Scientist: What is the target, and where does the antibody sit?

Colleague: It is a bacterial recombinase family protein, possibly just one domain. The site spans helices and neighboring loops, mixing charged and hydrophobic side chains. Every structure and binding outcome here is a computed prediction, and nothing has been measured.

Scientist: The target sequence is MADTKSSRVIGYACEDEEIALQVDALRNEGVSIIYMEKNDDLDLRPELDRCLASLTDGDTLIVYGIDRIAKSVRDFITVAVMASGLGASIRSLTQPVDTSGPAGALLVKVLKEVVALEERTLNGPLTERAVS

The starting antibody Fv is VH: DVQLQESGPSLVKPSQTLSLTCSVTGDALIIYALSWIRKFPGNRLEYMGYVRGDGRAYYNPSLKSRISITRDTSKNQYYLDLNSVTTEDTATYYCANFAGQYWGQGTLVTVSA VL: DIVLTQSPATLSVTPGNSVSLSCRASQSVTEELHWYQQKSHESPRLLIKFASSLMSGIPSRFSGSGSGTDFTLSINSVETEDFGMYFCQQYKSDPATFGGGTKLEIK

In silico complex, binder last:
């Protein structure tokens, strides 16, 4: 039995200088809805937060590029892990990044290990001392 | 699998700063963002705000500039600071992951002289 | 702020019967509405997200429906463990807000 809510293909786009490219590419993928981040909100990204909160089992979130949803490897992996925990996956149109399936699961696992290494050597004790 | 637990003082005097910690154990990367929610006497819930992994925070305008939500990546801890408290800030305070799947058990903070 | 009005405030039911709880928004929240359960001395538990999507591990006797301004949480054949408070929460507009709650109690 199909559950149409668990099979959505969702887009996220930012109203930056490439908004027309993003929207065209997402529409070509047949997304059912595009969460659009306003130009004034590109730092805070409340629409990304709302998009992620709505994800459910079977959903696919498509972005033009991973730089639209992450500013670091840690940002990306926390988005990907959250989506995976909700039964959803993330795919980029301009990079070979797709968190679905066995290859996607491996990608997420590898990135988790990279973040853990980074936090032990670069972000953990060094960041704590430098921030003071 | 992730677990959240609030800690901090249970009694704070008016005009002081209420400071709470949310400690995350288990798979801390599952926390995209950490939210603080409080429940007043009389069962009214208020969403206070959240902080994302990059340190940027959203705050409920009703709390204006007296709220700060921060994190320490090396400790997997998140912090709530609420300045200039009054007796109207008496509530049970919860931390929860952004998606609402995991909640701490809550900590009652009473503001009284 | 979007106001969520829940009714009834208290709903008394005999176990085995079915109930519906209402949540009405002051303006459209589309389908961006969650339902939480909170039993005495426990933390809130997410039951339903996105108006109708049942969370993993929640019994199938729970269901959600609605969009826009009118939402319903239904419990088919209420069981004794279902008694407690139920809250709706919208996240369409900042700040996220909660309804005042419905207390489900034994008749």
């Amino acid at each position: 039995m199909a559950d149409t809510k668990s099979s959505r293909v969702i887009g996220y786009a930012c109203e930056d200088e490439e908004i027309a490219l993003q929207v065209d590419a997402l529409r070509n993928e047949g997304v059912s809805i595009i969460y659009m981040e306003k130009n004034d909100d590109l730092d805070l990204r409340p629409e990304l937060d709302r998009c992620l909160a709505s994800l459910t089992d079977g959903d696919t979130l498509i972005v033009y590029g991973i730089d639209r949803i992450a500013k670091s490897v840690r940002d990306f992996i926390t988005v990907a892990v959250m989506a995976s925990g909700l039964g959803a996956s993330i795919r980029s149109l301009t990079q070979p990044v797709d968190t679905s399936g066995p290859a996607g699961a491996l990608l997420v696992k590898v990135l988790k290990e990279v973040v853990a290494l980074e936090e032990r050597t670069l972000n953990g004790p060094l960041t704590e001392r430098a921030v003071s | 699998d992730v677990q959240l637990q609030e800690s901090g003082p249970s009694l704070v005097k008016p005009s002081q700063t209420l400071s709470l910690t949310c400690s995350v154990t288990g798979d801390a990367l599952i926390i995209y963002a950490l939210s603080w929610i409080r429940k007043f006497p009389g069962n009214r819930l208020e969403y206070m705000g959240y902080v994302r992994g990059d340190g940027r925070a959203y705050y409920n305008p009703s709390l204006k500039s007296r709220i700060s939500i921060t994190r320490d990546t090396s400790k997997n801890q998140y912090y709530l600071d609420l300045n200039s408290v009054t007796t109207e800030d008496t509530a049970t305070y919860y931390c929860a992951n952004f998606a609402g799947q995991y909640w701490g058990q809550g900590t009652l903070v009473t503001v009284s002289a | 702020d979007i106001v969520l009005t829940q009714s009834p405030a208290t709903l008394s039911v005999t176990p085995g019967n079915s109930v519906s709880l209402s949540c009405r928004a002051s303006q459209s929240v589309t389908e961006e509405l969650h339902w939480y359960q909170q039993k005495s001395h426990e933390s809130p538990r997410l039951l339903i997200k996105f108006a109708s999507s049942l969370m993993s591990g929640i019994p199938s006797r729970f269901s959600g429906s609605g969009s826009g301004t009118d939402f319903t949480l239904s419990i088919n054949s209420v069981e004794t463990e279902d008694f407690g408070m139920y809250f709706c929460q919208q996240y369409k507009s900042d700040p996220a807000t909660f309804g005042g709650g419905t207390k489900l109690e034994i008749k």

H: and L: mark its heavy and light chains, each numbered sequentially, and unprefixed residues are the target's. How does the starting design engage?

Colleague: H:Tyr32, H:Tyr50 and H:Arg52 converge on Asp49, while the light chain's CDR-L3 meets Arg50 and Ala53. This design is our first baseline, and each step is compared with the best so far.

Scientist: What about H:Ala33 to Leu in CDR-H1, with L:Ser53 to Thr in CDR-L2?

Colleague: That is expected to hurt badly. H:Ala33 has no consistent contact, and L:Ser53 only grazes Lys5 and Thr56. Both substitutions add bulk, but the variant has no reliable predicted placement, so the cause is unclear.

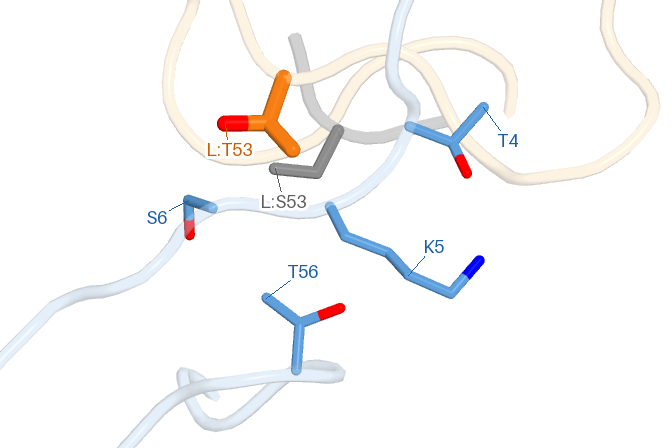
L:Ser53 to Thr near Lys5 and Thr56, with the old side chain gray, the new one orange and target residues blue. The close-ups each come from a single predicted structure, whose polar contacts are dashed; the description keeps to bonds found in a majority of the models.

Scientist: And H:Asp54 to Trp in CDR-H2, with L:Phe50 to Tyr in CDR-L2?

Colleague: The pair is computed to be favorable and becomes the baseline. H:Trp54 rests against Asp75, where the aspartate made no lasting contact. L:Tyr50 keeps the ring's contacts with Arg8 and Ser54, reaches Lys5 and hydrogen bonds to Arg8. Either could contribute.

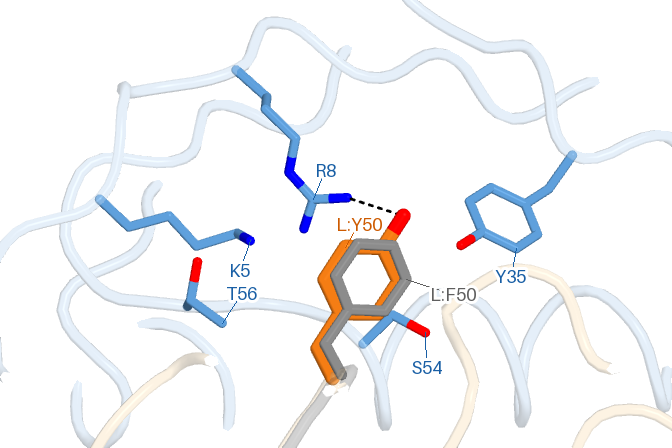
L:Phe50 to Tyr beside Lys5, Arg8 and Ser54.

Scientist: Suppose L:Ser53 to Thr comes with L:Lys92 to Tyr in CDR-L3?

Colleague: It is expected to hurt greatly. Position 53 loosens its contact with Thr56, and position 92 loses its backbone hydrogen bond to Arg50. Threonine has now appeared in two poor variants, though never alone.

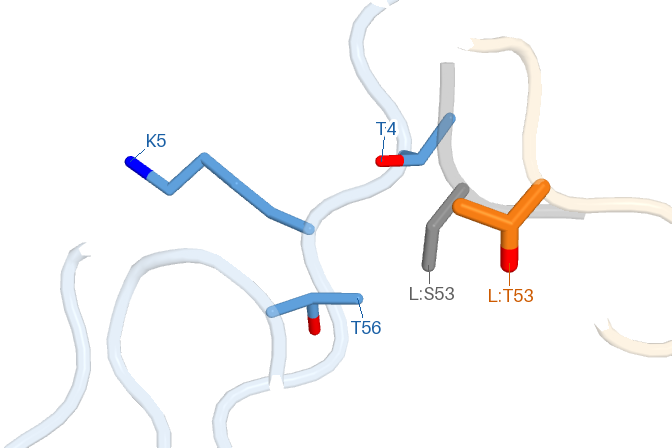
L:Ser53 to Thr with Thr4, Lys5 and Thr56.

Scientist: What does L:Tyr91 to Asp do, in CDR-L3?

Colleague: It is computed to be unfavorable. The tyrosine lies against Arg50 and Ala53, with hydrogen bonds to Arg50 and Ser54. Aspartate retains none of this, so a negative charge near Arg50 seems a poor replacement.

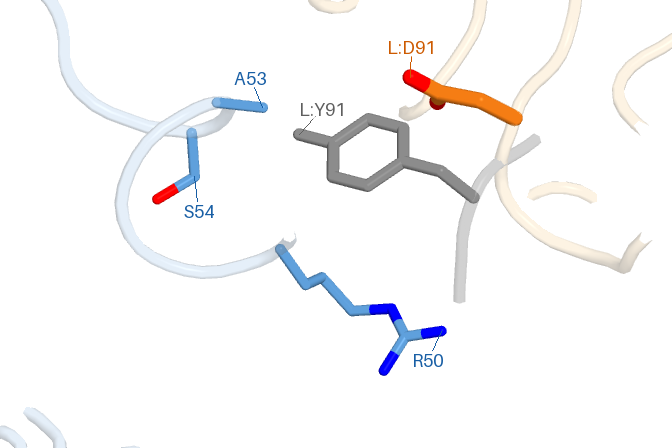
L:Tyr91 to Asp near Arg50, Ala53 and Ser54.

Scientist: Farther along that loop, L:Asp94 to Met?

Colleague: This is expected to help, and we carry it forward. A salt bridge to Arg50 disappears, and methionine finds no stable partner, so local contacts don't explain it. The benefit may lie in CDR-H2, which gains contacts with Asp43, Leu44 and Arg45.

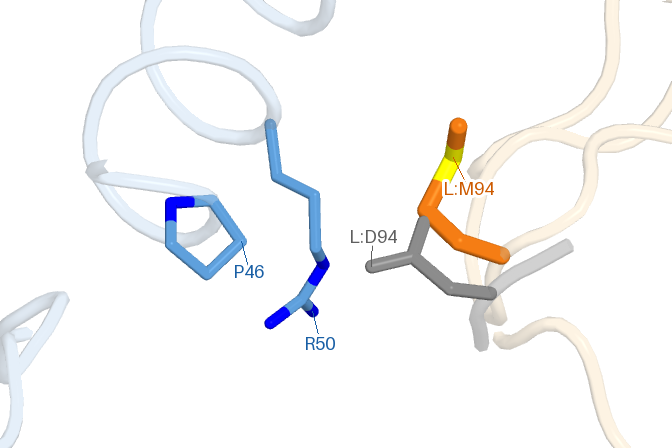
L:Asp94 to Met near Pro46 and Arg50.

Scientist: How about H:Ala28 to Ser in CDR-H1?

Colleague: It is computed to be about neutral, so the baseline stands. Alanine has no regular partner and serine merely brushes Arg74, suggesting a peripheral position.

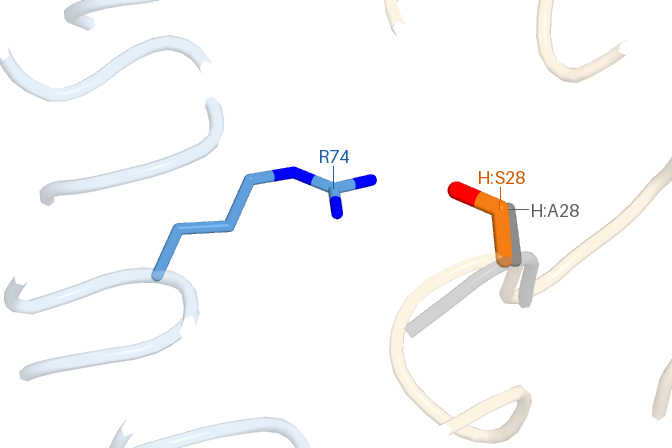
H:Ala28 to Ser beside Arg74.

Scientist: And H:Tyr32 to Ile in CDR-H1, with H:Ala99 to Tyr in CDR-H3?

Colleague: Together they are expected to help, giving a new baseline. H:Tyr32 hydrogen bonded to Asp49 and touched Leu52, Val79 and Met82, while H:Ala99 hardly reached Met82. Now H:Tyr99 supplies that bond and covers Leu52, Ala53 and Met82, and H:Ile32 sits against Thr78 and Met82. The antibody shifts, and the tyrosine's job seems to pass between loops, though neither substitution can be credited alone.

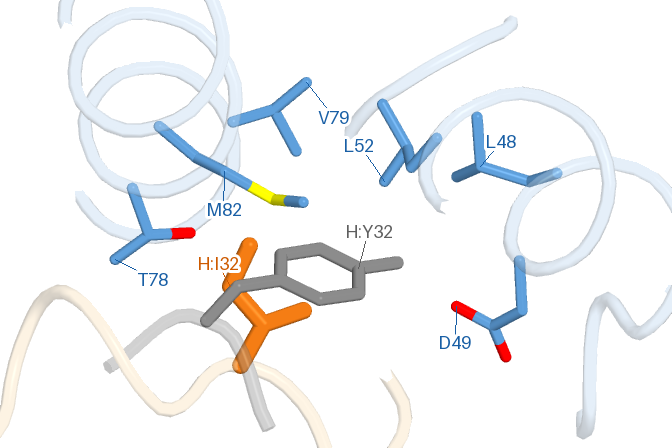
H:Tyr32 to Ile among Asp49, Leu52, Thr78, Val79 and Met82.

Scientist: What of H:Arg52 to Gln in CDR-H2, with L:Glu32 to Asp in CDR-L1?

Colleague: That is computed to be very unfavorable, leaving no dependable model of the complex. In the baseline, H:Arg52 pairs with Asp49 and bonds to the Leu44 backbone, while L:Glu32 pairs with Arg50. Glutamine lacks the charge and aspartate has less reach, so either salt bridge could be the cost.

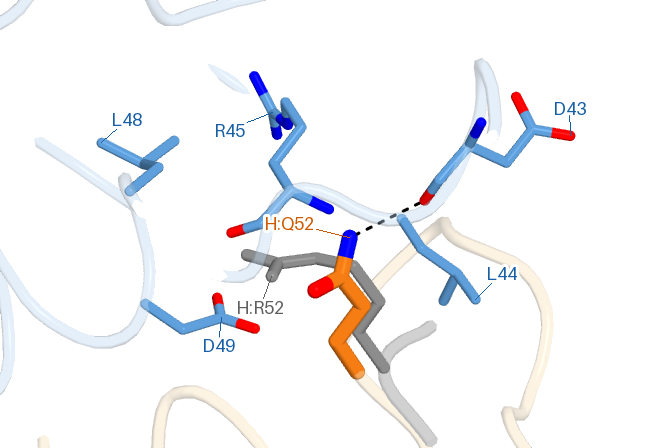
H:Arg52 to Gln near Leu44, Arg45 and Asp49.

Scientist: Suppose we make H:Tyr50 to Phe in CDR-H2 and H:Tyr99 to Phe?

Colleague: They are expected to hurt severely, and the antibody's position becomes uncertain. Both tyrosines hydrogen bond to Asp49, and phenylalanine keeps the ring without the hydroxyl. A carboxylate enclosed by rings probably needs such donors, though we can't tell which matters more.

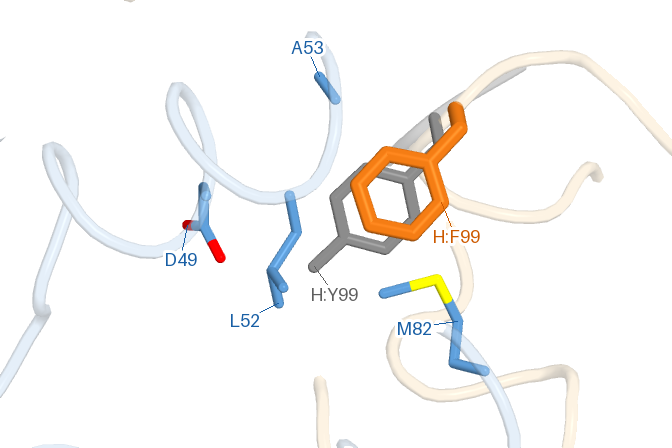
H:Tyr99 to Phe with Asp49, Leu52, Ala53 and Met82.

Scientist: What about the framework substitution L:Lys49 to Asn, with L:Tyr91 to Thr?

Colleague: This step is computed to be strongly unfavorable, with no trustworthy docked arrangement. The lysine bonds to the backbone of Ala53 and Leu55 at a helix end, where exposed carbonyls suit a positive charge. Asparagine may fall short, and threonine gives up the ring against Arg50 and Ala53.

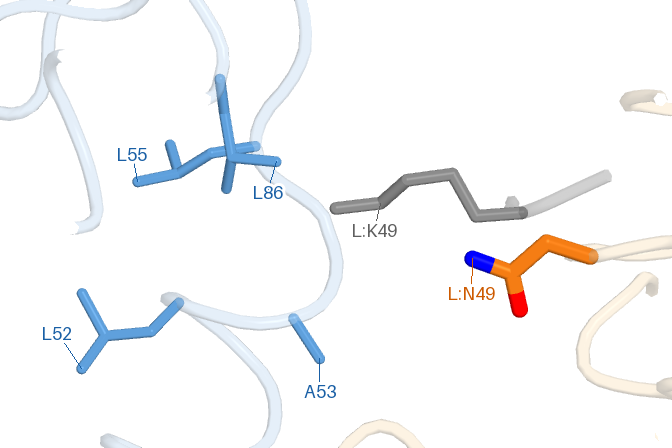
L:Lys49 to Asn near Leu52, Ala53, Leu55 and Leu86.

Scientist: And L:Lys49 to Arg, with L:Tyr50 to His?

Colleague: The combination is expected to hurt. Arginine keeps the backbone bonds, adds one to Leu52 and touches Leu86. Histidine, however, holds only Ser54, losing Lys5, Arg8 and Thr56. That loss may outweigh the gain, but arginine is untested alone.

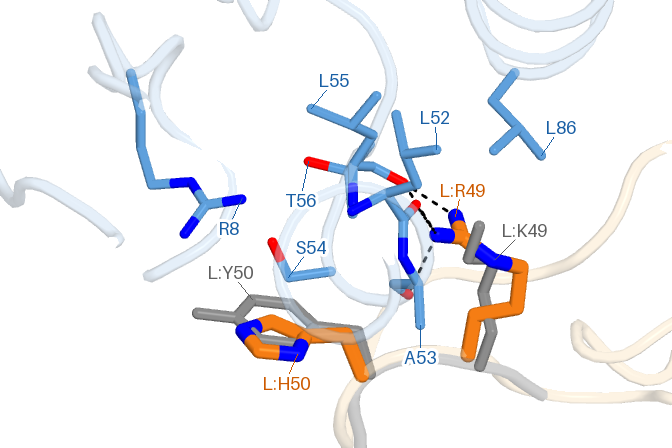
L:Lys49 to Arg and L:Tyr50 to His around Arg8, Leu52, Ala53, Ser54 and Leu55.

Scientist: How does H:Tyr58 to Val in CDR-H2 fare, with H:Phe98 to Asn in CDR-H3?

Colleague: It is computed to be unfavorable. The rings lie against Leu44 and Asp49 respectively, and their smaller replacements scarcely reach them. H:Tyr50 and H:Trp54 also lose contacts, suggesting a looser heavy-chain fit.

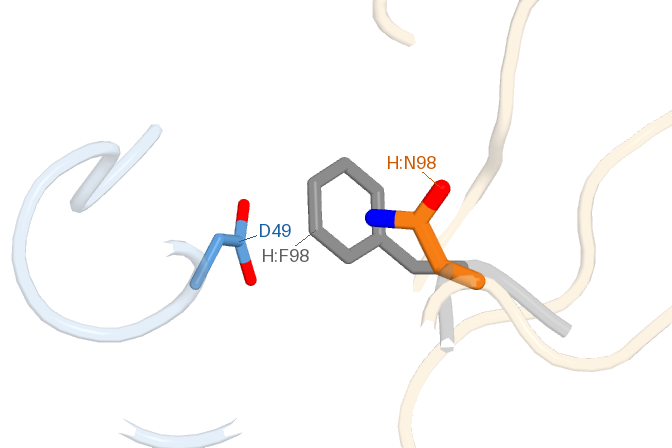
H:Phe98 to Asn beside Asp49.

Scientist: What if the only substitution is L:Tyr91 to Phe?

Colleague: It is expected to hurt a great deal. The ring stays on Arg50 but loses Ala53 and the hydrogen bond to Ser54, and H:Tyr99 loses its bond to Asp49. The hydroxyl probably helps seat the whole interface, so a ring alone is insufficient.

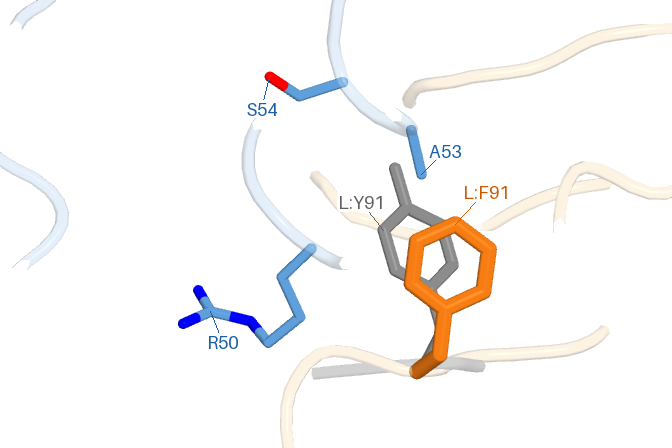
L:Tyr91 to Phe with Arg50, Ala53 and Ser54.

Scientist: And H:Trp54 to Ser, with L:Tyr50 back to Phe?

Colleague: Those are computed to be unfavorable. Tryptophan spans Asp43, Arg45, Lys71 and Asp75, hydrogen bonding to Asp75, whereas serine just skims Asp43. Phenylalanine gives up Lys5, Thr56 and the bond to Arg8. Nearby, H:Arg56 loses its salt bridges to Asp41 and Asp43.

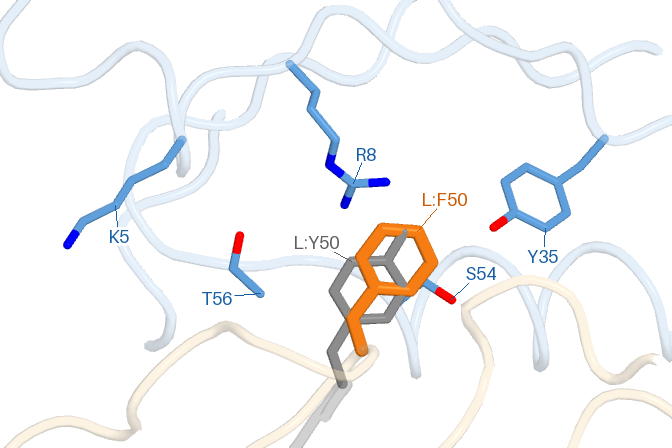
L:Tyr50 to Phe near Lys5, Arg8, Ser54 and Thr56.

Scientist: In CDR-H3, what about H:Phe98 to Lys with H:Tyr99 to Pro?

Colleague: They are expected to hurt sharply, and no convincing complex emerges. Both rings against Asp49 go, along with the tyrosine's hydrogen bond and its cover over Leu52, Ala53 and Met82. Lysine could in principle pair with Asp49, but proline may also distort the loop.

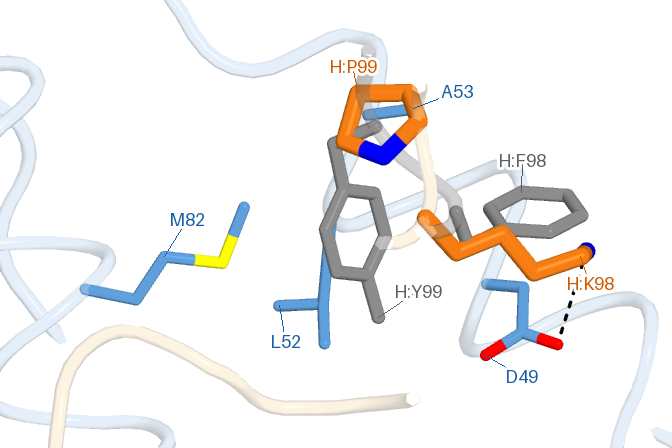
H:Phe98 to Lys and H:Tyr99 to Pro by Asp49, Leu52, Ala53 and Met82.

Scientist: And L:Glu31 to Asp in CDR-L1, with L:Tyr50 to His?

Colleague: That pair is computed to be highly unfavorable. The shorter acid loses glutamate's salt bridge to Lys5. Histidine keeps Ser54 and this time bonds to Arg8, but it too leaves Lys5, as well as Thr56. Releasing Lys5 from both sides may explain the size of the loss.

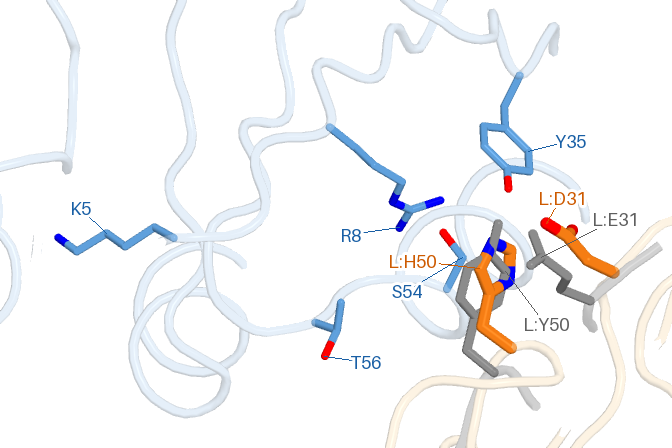
L:Glu31 to Asp and L:Tyr50 to His near Lys5, Arg8, Ser54 and Thr56.

Scientist: What does H:Trp54 to Asn do by itself?

Colleague: It is expected to hurt. Asparagine bonds to the Asp43 backbone but abandons Arg45, Lys71 and Asp75, and H:Arg56 again loses its salt bridge to Asp41. The broad indole appears to fill this spot and steady the loop better than a small polar group.

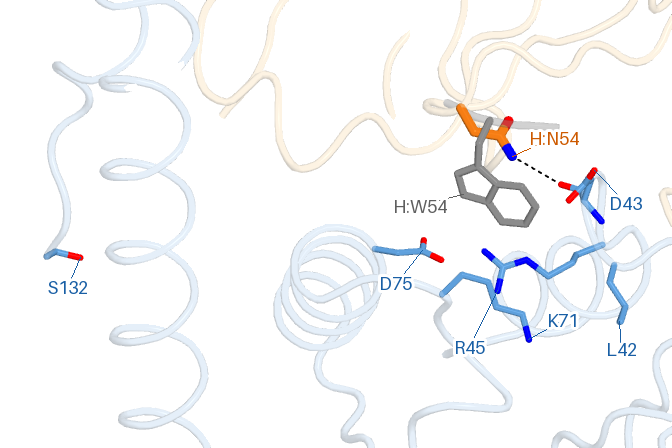
H:Trp54 to Asn among Asp43, Arg45, Lys71 and Asp75.

Scientist: Which design comes out best overall?

Colleague: The one carrying H:Tyr32 to Ile, H:Asp54 to Trp, H:Ala99 to Tyr, L:Phe50 to Tyr and L:Asp94 to Met. It is predicted to bind far better than the start, with a confidently modelled interface.

Its sequence is VH: DVQLQESGPSLVKPSQTLSLTCSVTGDALIIIALSWIRKFPGNRLEYMGYVRGWGRAYYNPSLKSRISITRDTSKNQYYLDLNSVTTEDTATYYCANFYGQYWGQGTLVTVSA VL: DIVLTQSPATLSVTPGNSVSLSCRASQSVTEELHWYQQKSHESPRLLIKYASSLMSGIPSRFSGSGSGTDFTLSINSVETEDFGMYFCQQYKSMPATFGGGTKLEIK

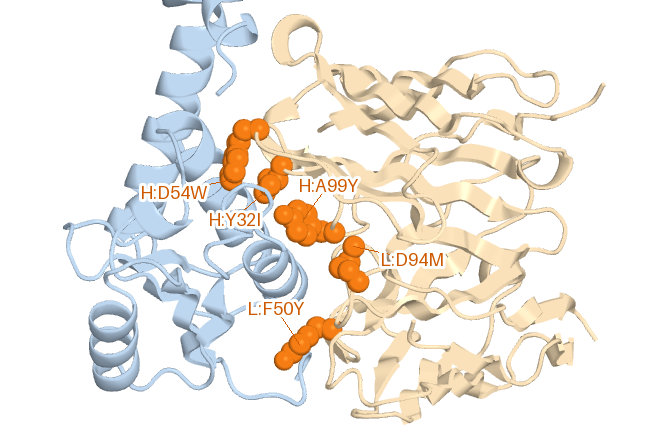
The final complex, with the target pale blue, the antibody pale orange and side chains that differ from the start as orange spheres.

Scientist: So what does this target want from a binder?

Colleague: The predictions favor surrounding Asp49 with hydrogen bond donors and a positive charge, from H:Tyr50, H:Tyr99 and H:Arg52. They favor hydrophobic cover near Met82 from H:Ile32 and H:Tyr99, rings at H:Tyr58 and H:Phe98, and the large H:Trp54 between Asp43 and Asp75.

On the light chain, they favor tyrosines at 91 and 50, bonding to Ser54 and Arg8, glutamates at 31 and 32 long enough to reach Lys5 and Arg50, and L:Lys49 at the helix end. Only the preferences for H:Trp54, L:Tyr91 and L:Met94 rest on single substitutions; the others are inferred from pairs.

They argue against removing those tyrosine hydroxyls, shrinking the contacting rings or shortening the charged side chains. Nor is every salt bridge worth keeping, since methionine is favored over aspartate at light-chain position 94.